# Substitutions in a nanobody against molybdopterin synthase

A tryptophan on a beta strand, close to a proline-bearing loop and a helix, marks this site on the catalytic subunit of bacterial molybdopterin synthase. The binder is a nanobody, and each variant is built on the incumbent, the best design so far, and compared with it. All structures and binding changes here are a model's predictions, not measurements.

Target sequence: MFSISDTEINKASLEDAVSDQQAGAVVTFDGRVRNHNEGHPVKSLEYQSYESMAEKVGLEIIQEAQQKFDIHQVAAIHRVGHLGIGEAAVVVSVSSSHRADGFKACQYVIDEIKLRVPVWKKEHYVNKDPEWVACHQCAHPHEQDLEQEQEQDHKQDLAHKHDH

Starting nanobody: EVQLVESGGGLVQPGGSLTLSCAASGSISSFAIMAWYRQAPGKKRELVAGIFNDGGTIYMDSVKGRFTISRDNAKNSVYLQMNSLRAEDTAVYYCAAARYVRRIMSGRPDYWGQGTLVTVSS

A model of the two together, with the target as the first chain:
Amino acid sequence: MFSISDTEINKASLEDAVSDQQAGAVVTFDGRVRNHNEGHPVKSLEYQSYESMAEKVGLEIIQEAQQKFDIHQVAAIHRVGHLGIGEAAVVVSVSSSHRADGFKACQYVIDEIKLRVPVWKKEHYVNKDPEWVACHQCAHPHEQDLEQEQEQDHKQDLAHKHDH
Amino acid sequence: EVQLVESGGGLVQPGGSLTLSCAASGSISSFAIMAWYRQAPGKKRELVAGIFNDGGTIYMDSVKGRFTISRDNAKNSVYLQMNSLRAEDTAVYYCAAARYVRRIMSGRPDYWGQGTLVTVSS
């Protein structure tokens, strides 16, 4: 299950949705609004989404994780609208027989969500005008950095990682 | 390697219209998203509009209702119809393509075009 929600995420309900009596582990990633970004204090966030595409792609990611890893169930919710500091923006829960598969699948799901799901954010900074985040470290990349990012993005969903 | 070539830029009066075209040298069906960016003098390059592989679209607030992005997979082309143009729309417009949505949202597409200049002036 993958969904977009304009209301507060109920983490306990998500963990219940992936519960399985054969599962020895539940692994949950809880992505919350932080009080700073790149050294600048953050007051709040606003998320927008292309919801029909987000739900389709999100379901594909969950199906991929179920094929790639020995797990029972996967569920994820991404919040849209205005969020304050400490509110959950995205929650991913995975149930599995063994914790290693649960951790691997949970990481896969959140990394692919960040890479593929059409959700974007606008951060409201203390002492700055809000801006839509295309990349927290975006300067226009030169050709060499683009080649390195393409390879890393395919493997690891770490679009912000540049070699210097 | 895919090459992207923009065309259709030029000088236009405020309130006027232009259609930008972006022709790709290969299939565009493998990209999750194609997009138009623009860069005004002294400003950062900014996302203007994007089109997903299923035909869904996104627009920045400043162009909603005035601009329309579209694609033609048979012609390997993406278009930007720009209506009700304003002086602040003056910029170099760049076509871009990416295999992953995050690449466009982060301003780091897999491929850039060379750009086409749009000037809106009285």

Numbering runs sequentially along each chain rather than following an antibody scheme. Residues belong to the nanobody unless marked as the target's.

## R103K and M105Y

With R103K and M105Y in CDR3, the nanobody is predicted to bind far more weakly. In the starting design, R103 forms a salt bridge with target E149, and M105 rests against target W120. Lysine keeps the charge with less reach, while tyrosine adds rigid bulk, but the variant has no reliable pose to show which matters.

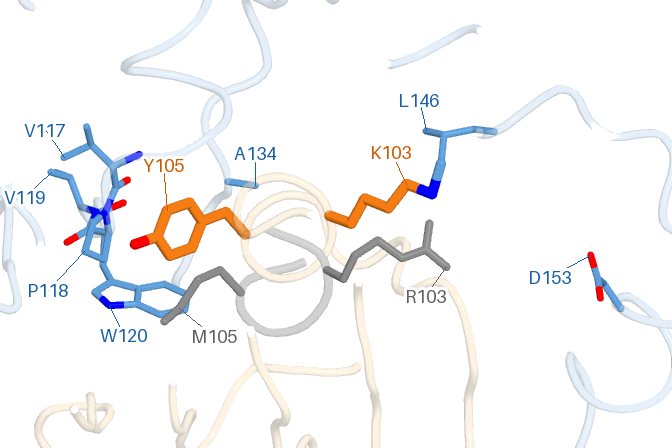
R103K and M105Y near target P118, W120 and A134, with old side chains gray, new ones orange and target residues blue. Dashes in these pictures mark polar contacts in a single prediction; only those that persist from model to model count as bonds in the text.

## F52R and P109Y

Predicted binding falls sharply with F52R in CDR2 and P109Y in CDR3. F52 lies against target Y50, M53 and P118, whereas P109 has no consistent partner. A charge probably suits that hydrophobic patch poorly, though the new pose is uncertain and either substitution could contribute.

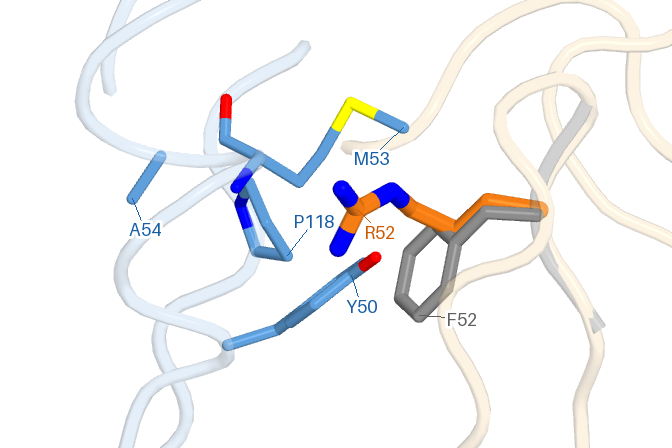
F52R laid onto the earlier pose, beside target Y50, M53 and P118.

## V101F

The CDR3 variant V101F is predicted to bind far more tightly and becomes the incumbent. Valine touches target R116 and P118; in a shifted pose, phenylalanine meets target P118 and W120. The larger ring plausibly bridges the proline and tryptophan, both good partners for an aromatic side chain.

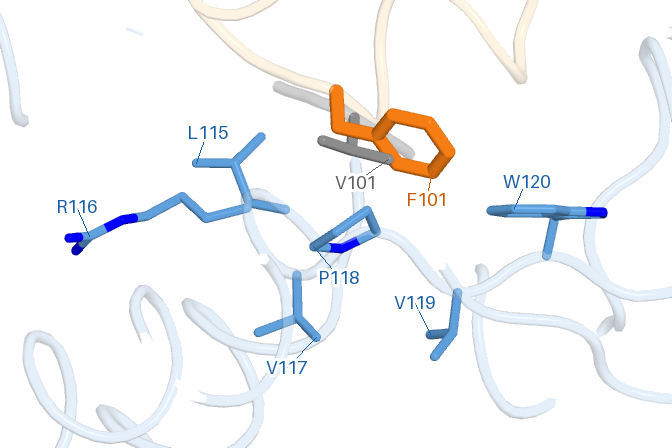
V101F with target R116, P118 and W120.

## G56L

G56L in CDR2 greatly weakens predicted binding. Glycine only grazes target Y50, and the leucine variant cannot be placed with confidence. The loop may need glycine's small size or backbone freedom.

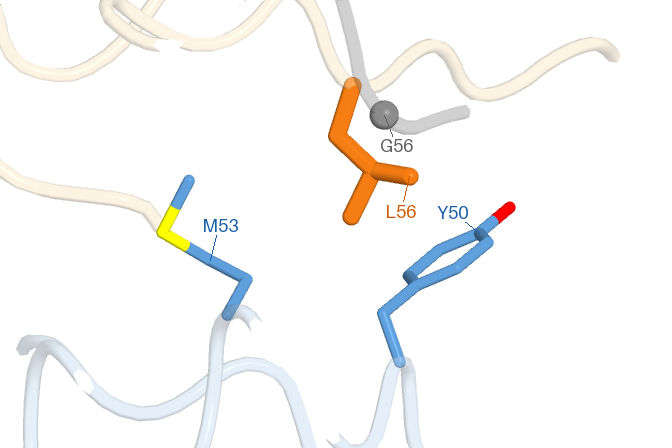
G56L beside target Y50 and M53.

## Y100T and F101P

Combining Y100T and F101P gives a variant expected to bind much more weakly. It removes two rings, one against target L115 and R116, the other against target P118 and W120. No dependable pose emerges, so lost packing and proline's backbone constraint both remain possible causes.

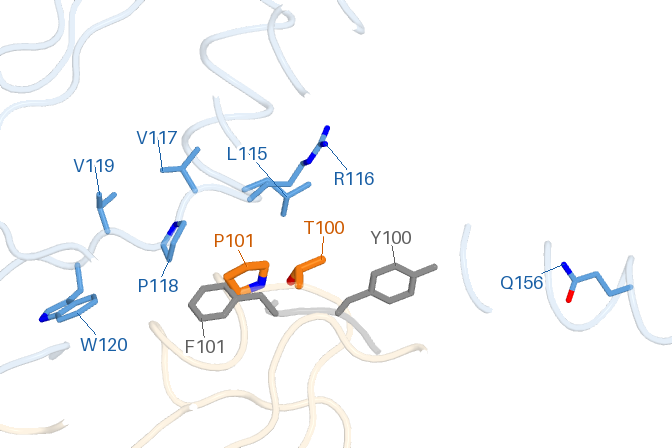
Y100T and F101P near target L115, R116, P118 and W120.

## Y100Q

On its own, Y100Q weakens predicted binding. Glutamine keeps the contact with target L115 but loses target R116, and as the pose shifts, F52 parts from target M53. Tyrosine's broad ring may help hold the nanobody's orientation.

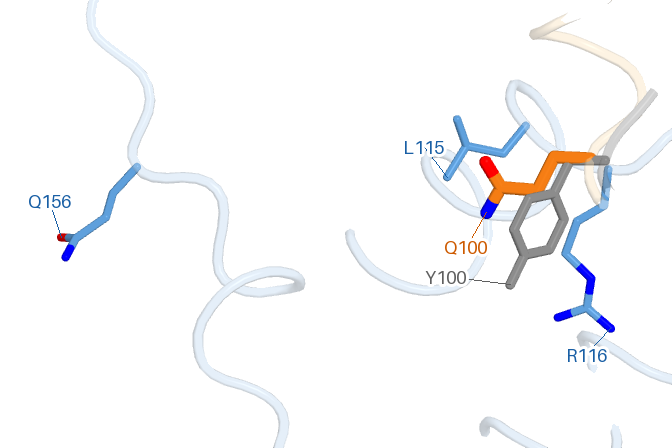
Y100Q with target L115, R116 and Q156.

## D54F and R102D

The variant carrying D54F and R102D is predicted to bind far more weakly. In the incumbent, D54 of CDR2 hydrogen-bonds to target Y50 and sits against target Y50 and M53. R102 touches target L115, and their backbones share a hydrogen bond. Phenylalanine cannot supply aspartate's hydrogen bond, but the pose is unresolved and the charge reversal may also cost something.

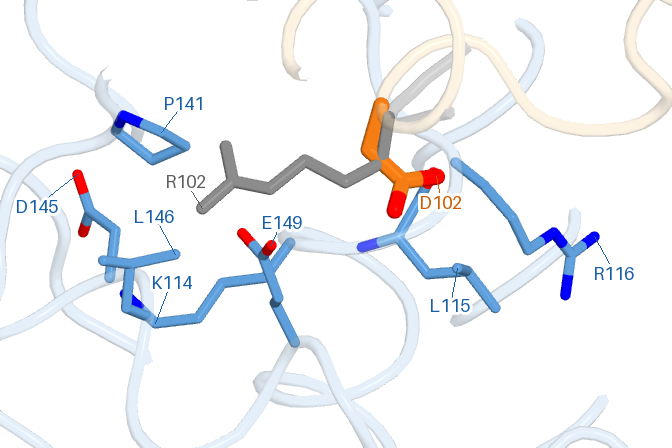
R102D laid onto the earlier pose, near target K114, L115 and E149.

## F101D and R102D

F101D with R102D also brings a large predicted loss. Adjacent negative charges replace the ring against target P118 and W120 and the arginine against target L115. No trustworthy pose results, perhaps because burying carboxylates on this nonpolar surface is costly.

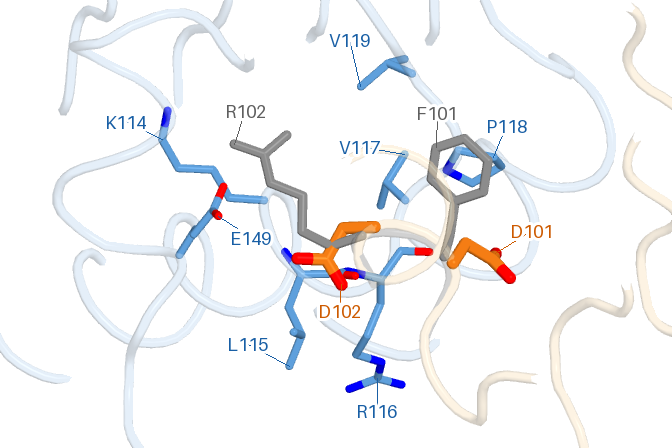
F101D and R102D laid onto the earlier pose, with target L115, R116 and P118.

## R102G and M105D

Together, R102G and M105D tighten predicted binding, and both carry forward. Glycine gives up side-chain packing on target L115 but keeps the backbone hydrogen bond. In the shifted pose, D105 only brushes target V119, W120 and W132 through C135, where methionine leaned on target W120. The loop may settle more easily, though the contacts do not clearly explain the gain or assign it to either substitution.

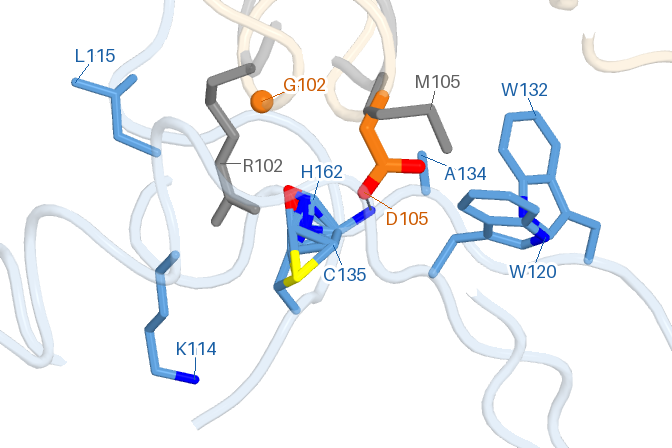
R102G and M105D among target L115, W120, W132 and C135.

## F101I and R108A

Modelled binding is much weaker after F101I and R108A, and the nanobody's placement becomes uncertain. R108 only skims target A139, while F101 lies against target P118 and W120. Trading that flat ring for a branched chain seems the likelier cause, although the pair does not isolate it.

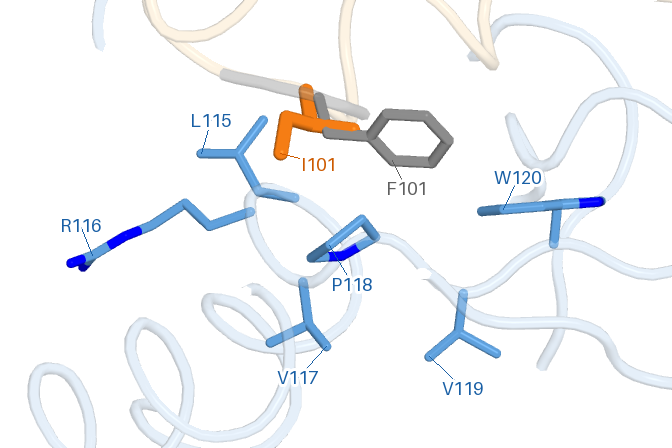
F101I laid onto the earlier pose, near target P118 and W120.

## Y100H and F101V

With Y100H and F101V, the design is predicted to bind far more weakly. Histidine retains target L115 but not R116, and valine touches target R116, V117 and P118 while missing W120. The pose shifts so that F52 and D105 meet target W120, and D105 hydrogen-bonds to the backbone of target K121. These additions apparently cannot make up for the original rings.

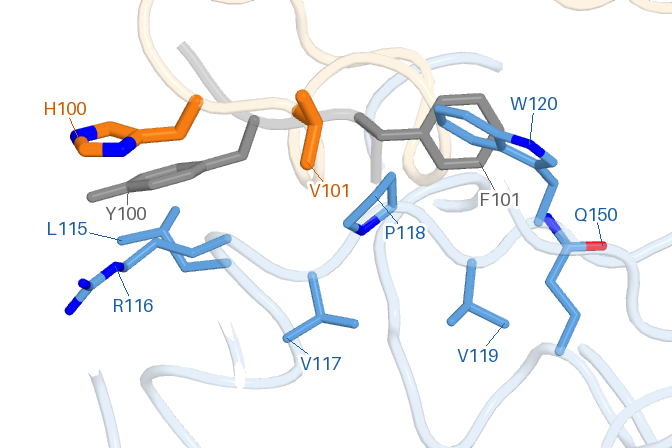
Y100H and F101V with target L115, R116, P118 and W120.

## G102L

G102L causes a steep drop in predicted binding. Leucine preserves the backbone hydrogen bond to target L115 and even adds packing there, so the contacts do not explain the loss. The pose moves, hinting that this loop favors glycine's flexibility or compactness.

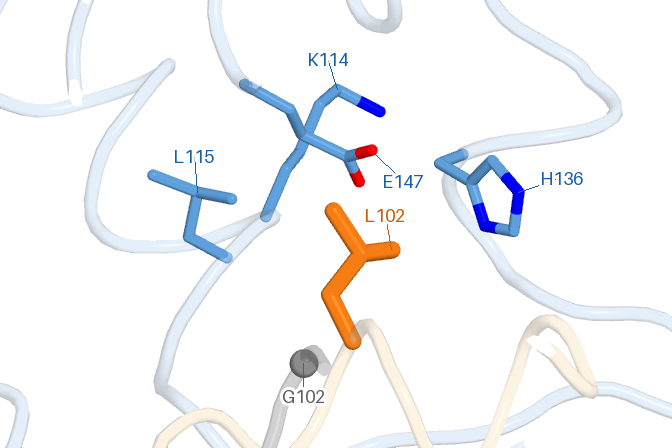
G102L beside target K114 and L115.

## Y100E and S106Q

Pairing Y100E with S106Q yields a variant predicted to bind more weakly. Glutamate still reaches target L115 and R116 in an altered pose, while glutamine loses serine's contact with target H136. Either that loss or the missing aromatic surface could be responsible.

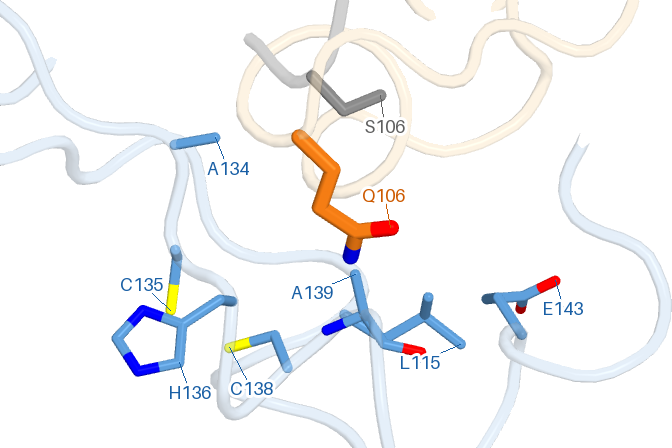
S106Q near target C135, H136 and C138.

## G56P and R108E

Computed binding weakens greatly with G56P and R108E. Proline presses on target Y50, which glycine only grazed, and glutamate meets target K155 instead of skimming target A139. The pose shifts, and D54 loses target M53. As with G56L, the loop may miss its glycine, though the charge reversal could share the blame.

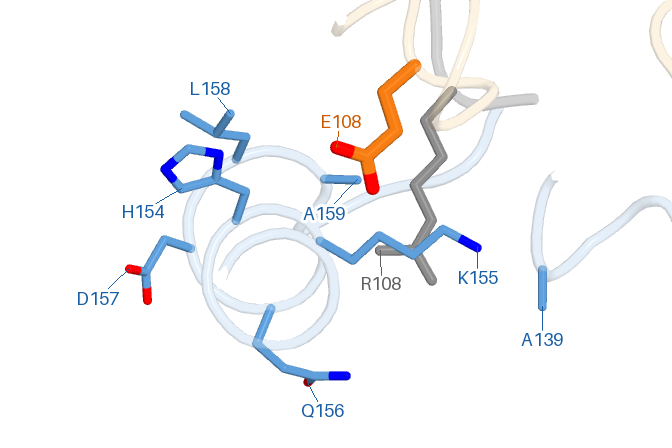
R108E with target A139, K155 and Q156.

## F52Y and F101L

F52Y and F101L look conservative, yet the variant is predicted to bind far more weakly and has no well-defined pose. In the incumbent, both rings touch target P118, with F52 also against target Y50 and F101 against target W120. An added hydroxyl or a lost ring might disturb this cluster.

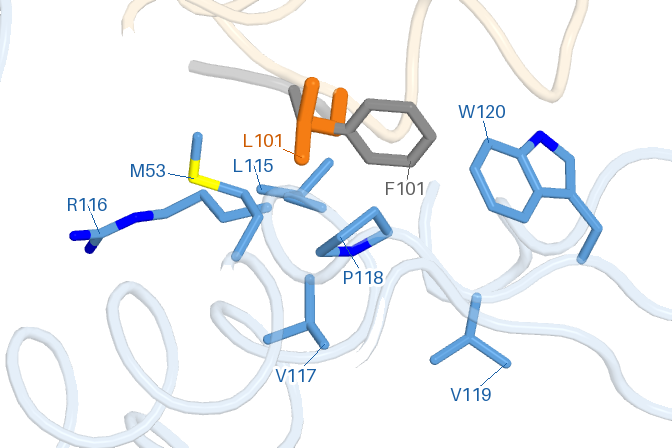
F101L near target V117, P118 and W120.

## D54A

D54A alone makes predicted binding much weaker, leaving no credible pose. Alanine cannot form aspartate's hydrogen bond to target Y50 and offers less surface to target Y50 and M53. This suggests that the polar contact matters, consistent with the variant containing D54F.

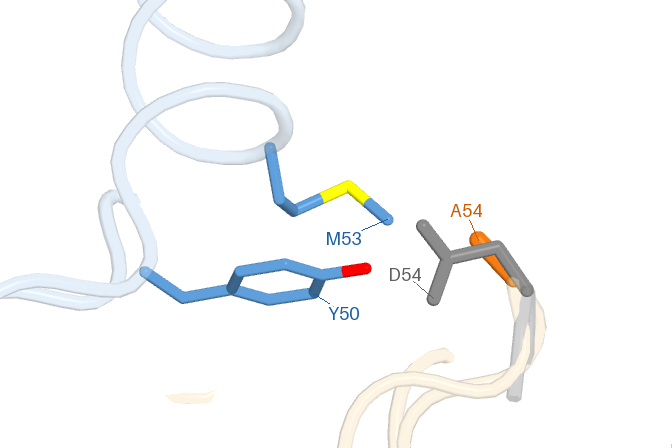
D54A laid onto the earlier pose, beside target Y50 and M53.

## A32F and I58M

With A32F in CDR1 and I58M in CDR2, the nanobody is predicted to bind more tightly, and this variant becomes the incumbent. Alanine has no steady partner, whereas phenylalanine reaches the target's helical M53 and V57. Methionine keeps isoleucine's contact with target W120, and F101 adds target V117 as the pose adjusts. Wider hydrophobic coverage plausibly helps, though neither substitution is tested alone.

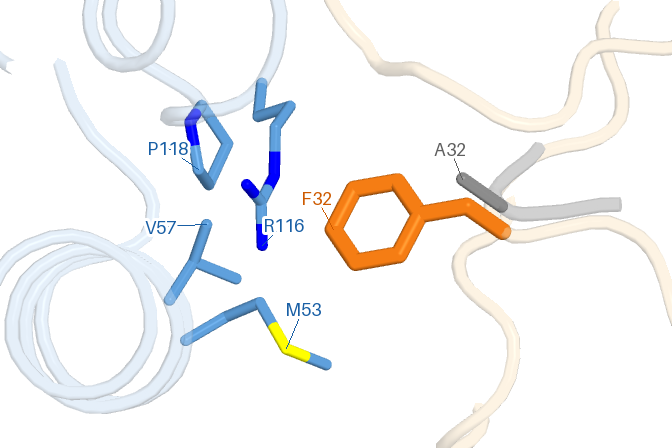
A32F with target M53, V57, R116 and P118.

## The resulting design

The best design overall carries A32F, I58M, V101F, R102G and M105D. It is predicted to bind far more tightly than the start, with a confidently modelled interface.

Final nanobody: EVQLVESGGGLVQPGGSLTLSCAASGSISSFFIMAWYRQAPGKKRELVAGIFNDGGTMYMDSVKGRFTISRDNAKNSVYLQMNSLRAEDTAVYYCAAARYFGRIDSGRPDYWGQGTLVTVSS

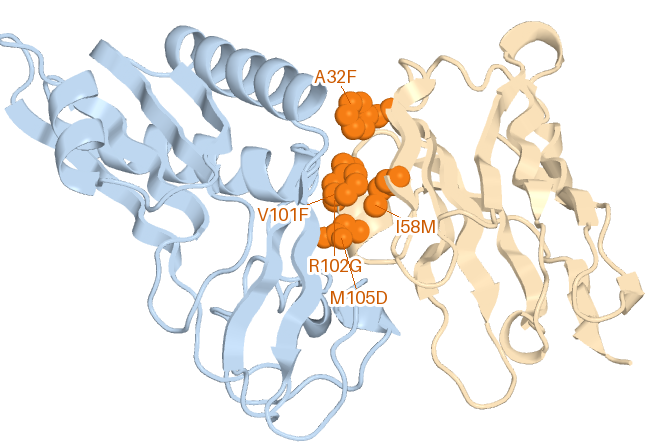
The whole final complex, with the target pale blue, the nanobody pale orange and side chains that differ from the start as orange spheres.

## What this target wants

The predictions favor aromatic side chains across the target's nonpolar surface: F101 on target V117, P118 and W120, F52 on target Y50 and P118, and Y100 on target L115 and R116. F32 and M58, favored as a pair, cover target M53 and V57 and target W120 respectively.

Polar contacts frame this packing. D54 hydrogen-bonds to target Y50, and the backbone of G102 to that of target L115. In the framework, D61 forms a salt bridge with target K122 and K44 touches target A139, though neither position is varied.

The predictions argue against replacing the rings at positions 100 and 101, removing the aspartate at 54, or putting bulk in place of the glycines at 56 and 102. They also disfavor changing F52, although that evidence comes only from paired substitutions.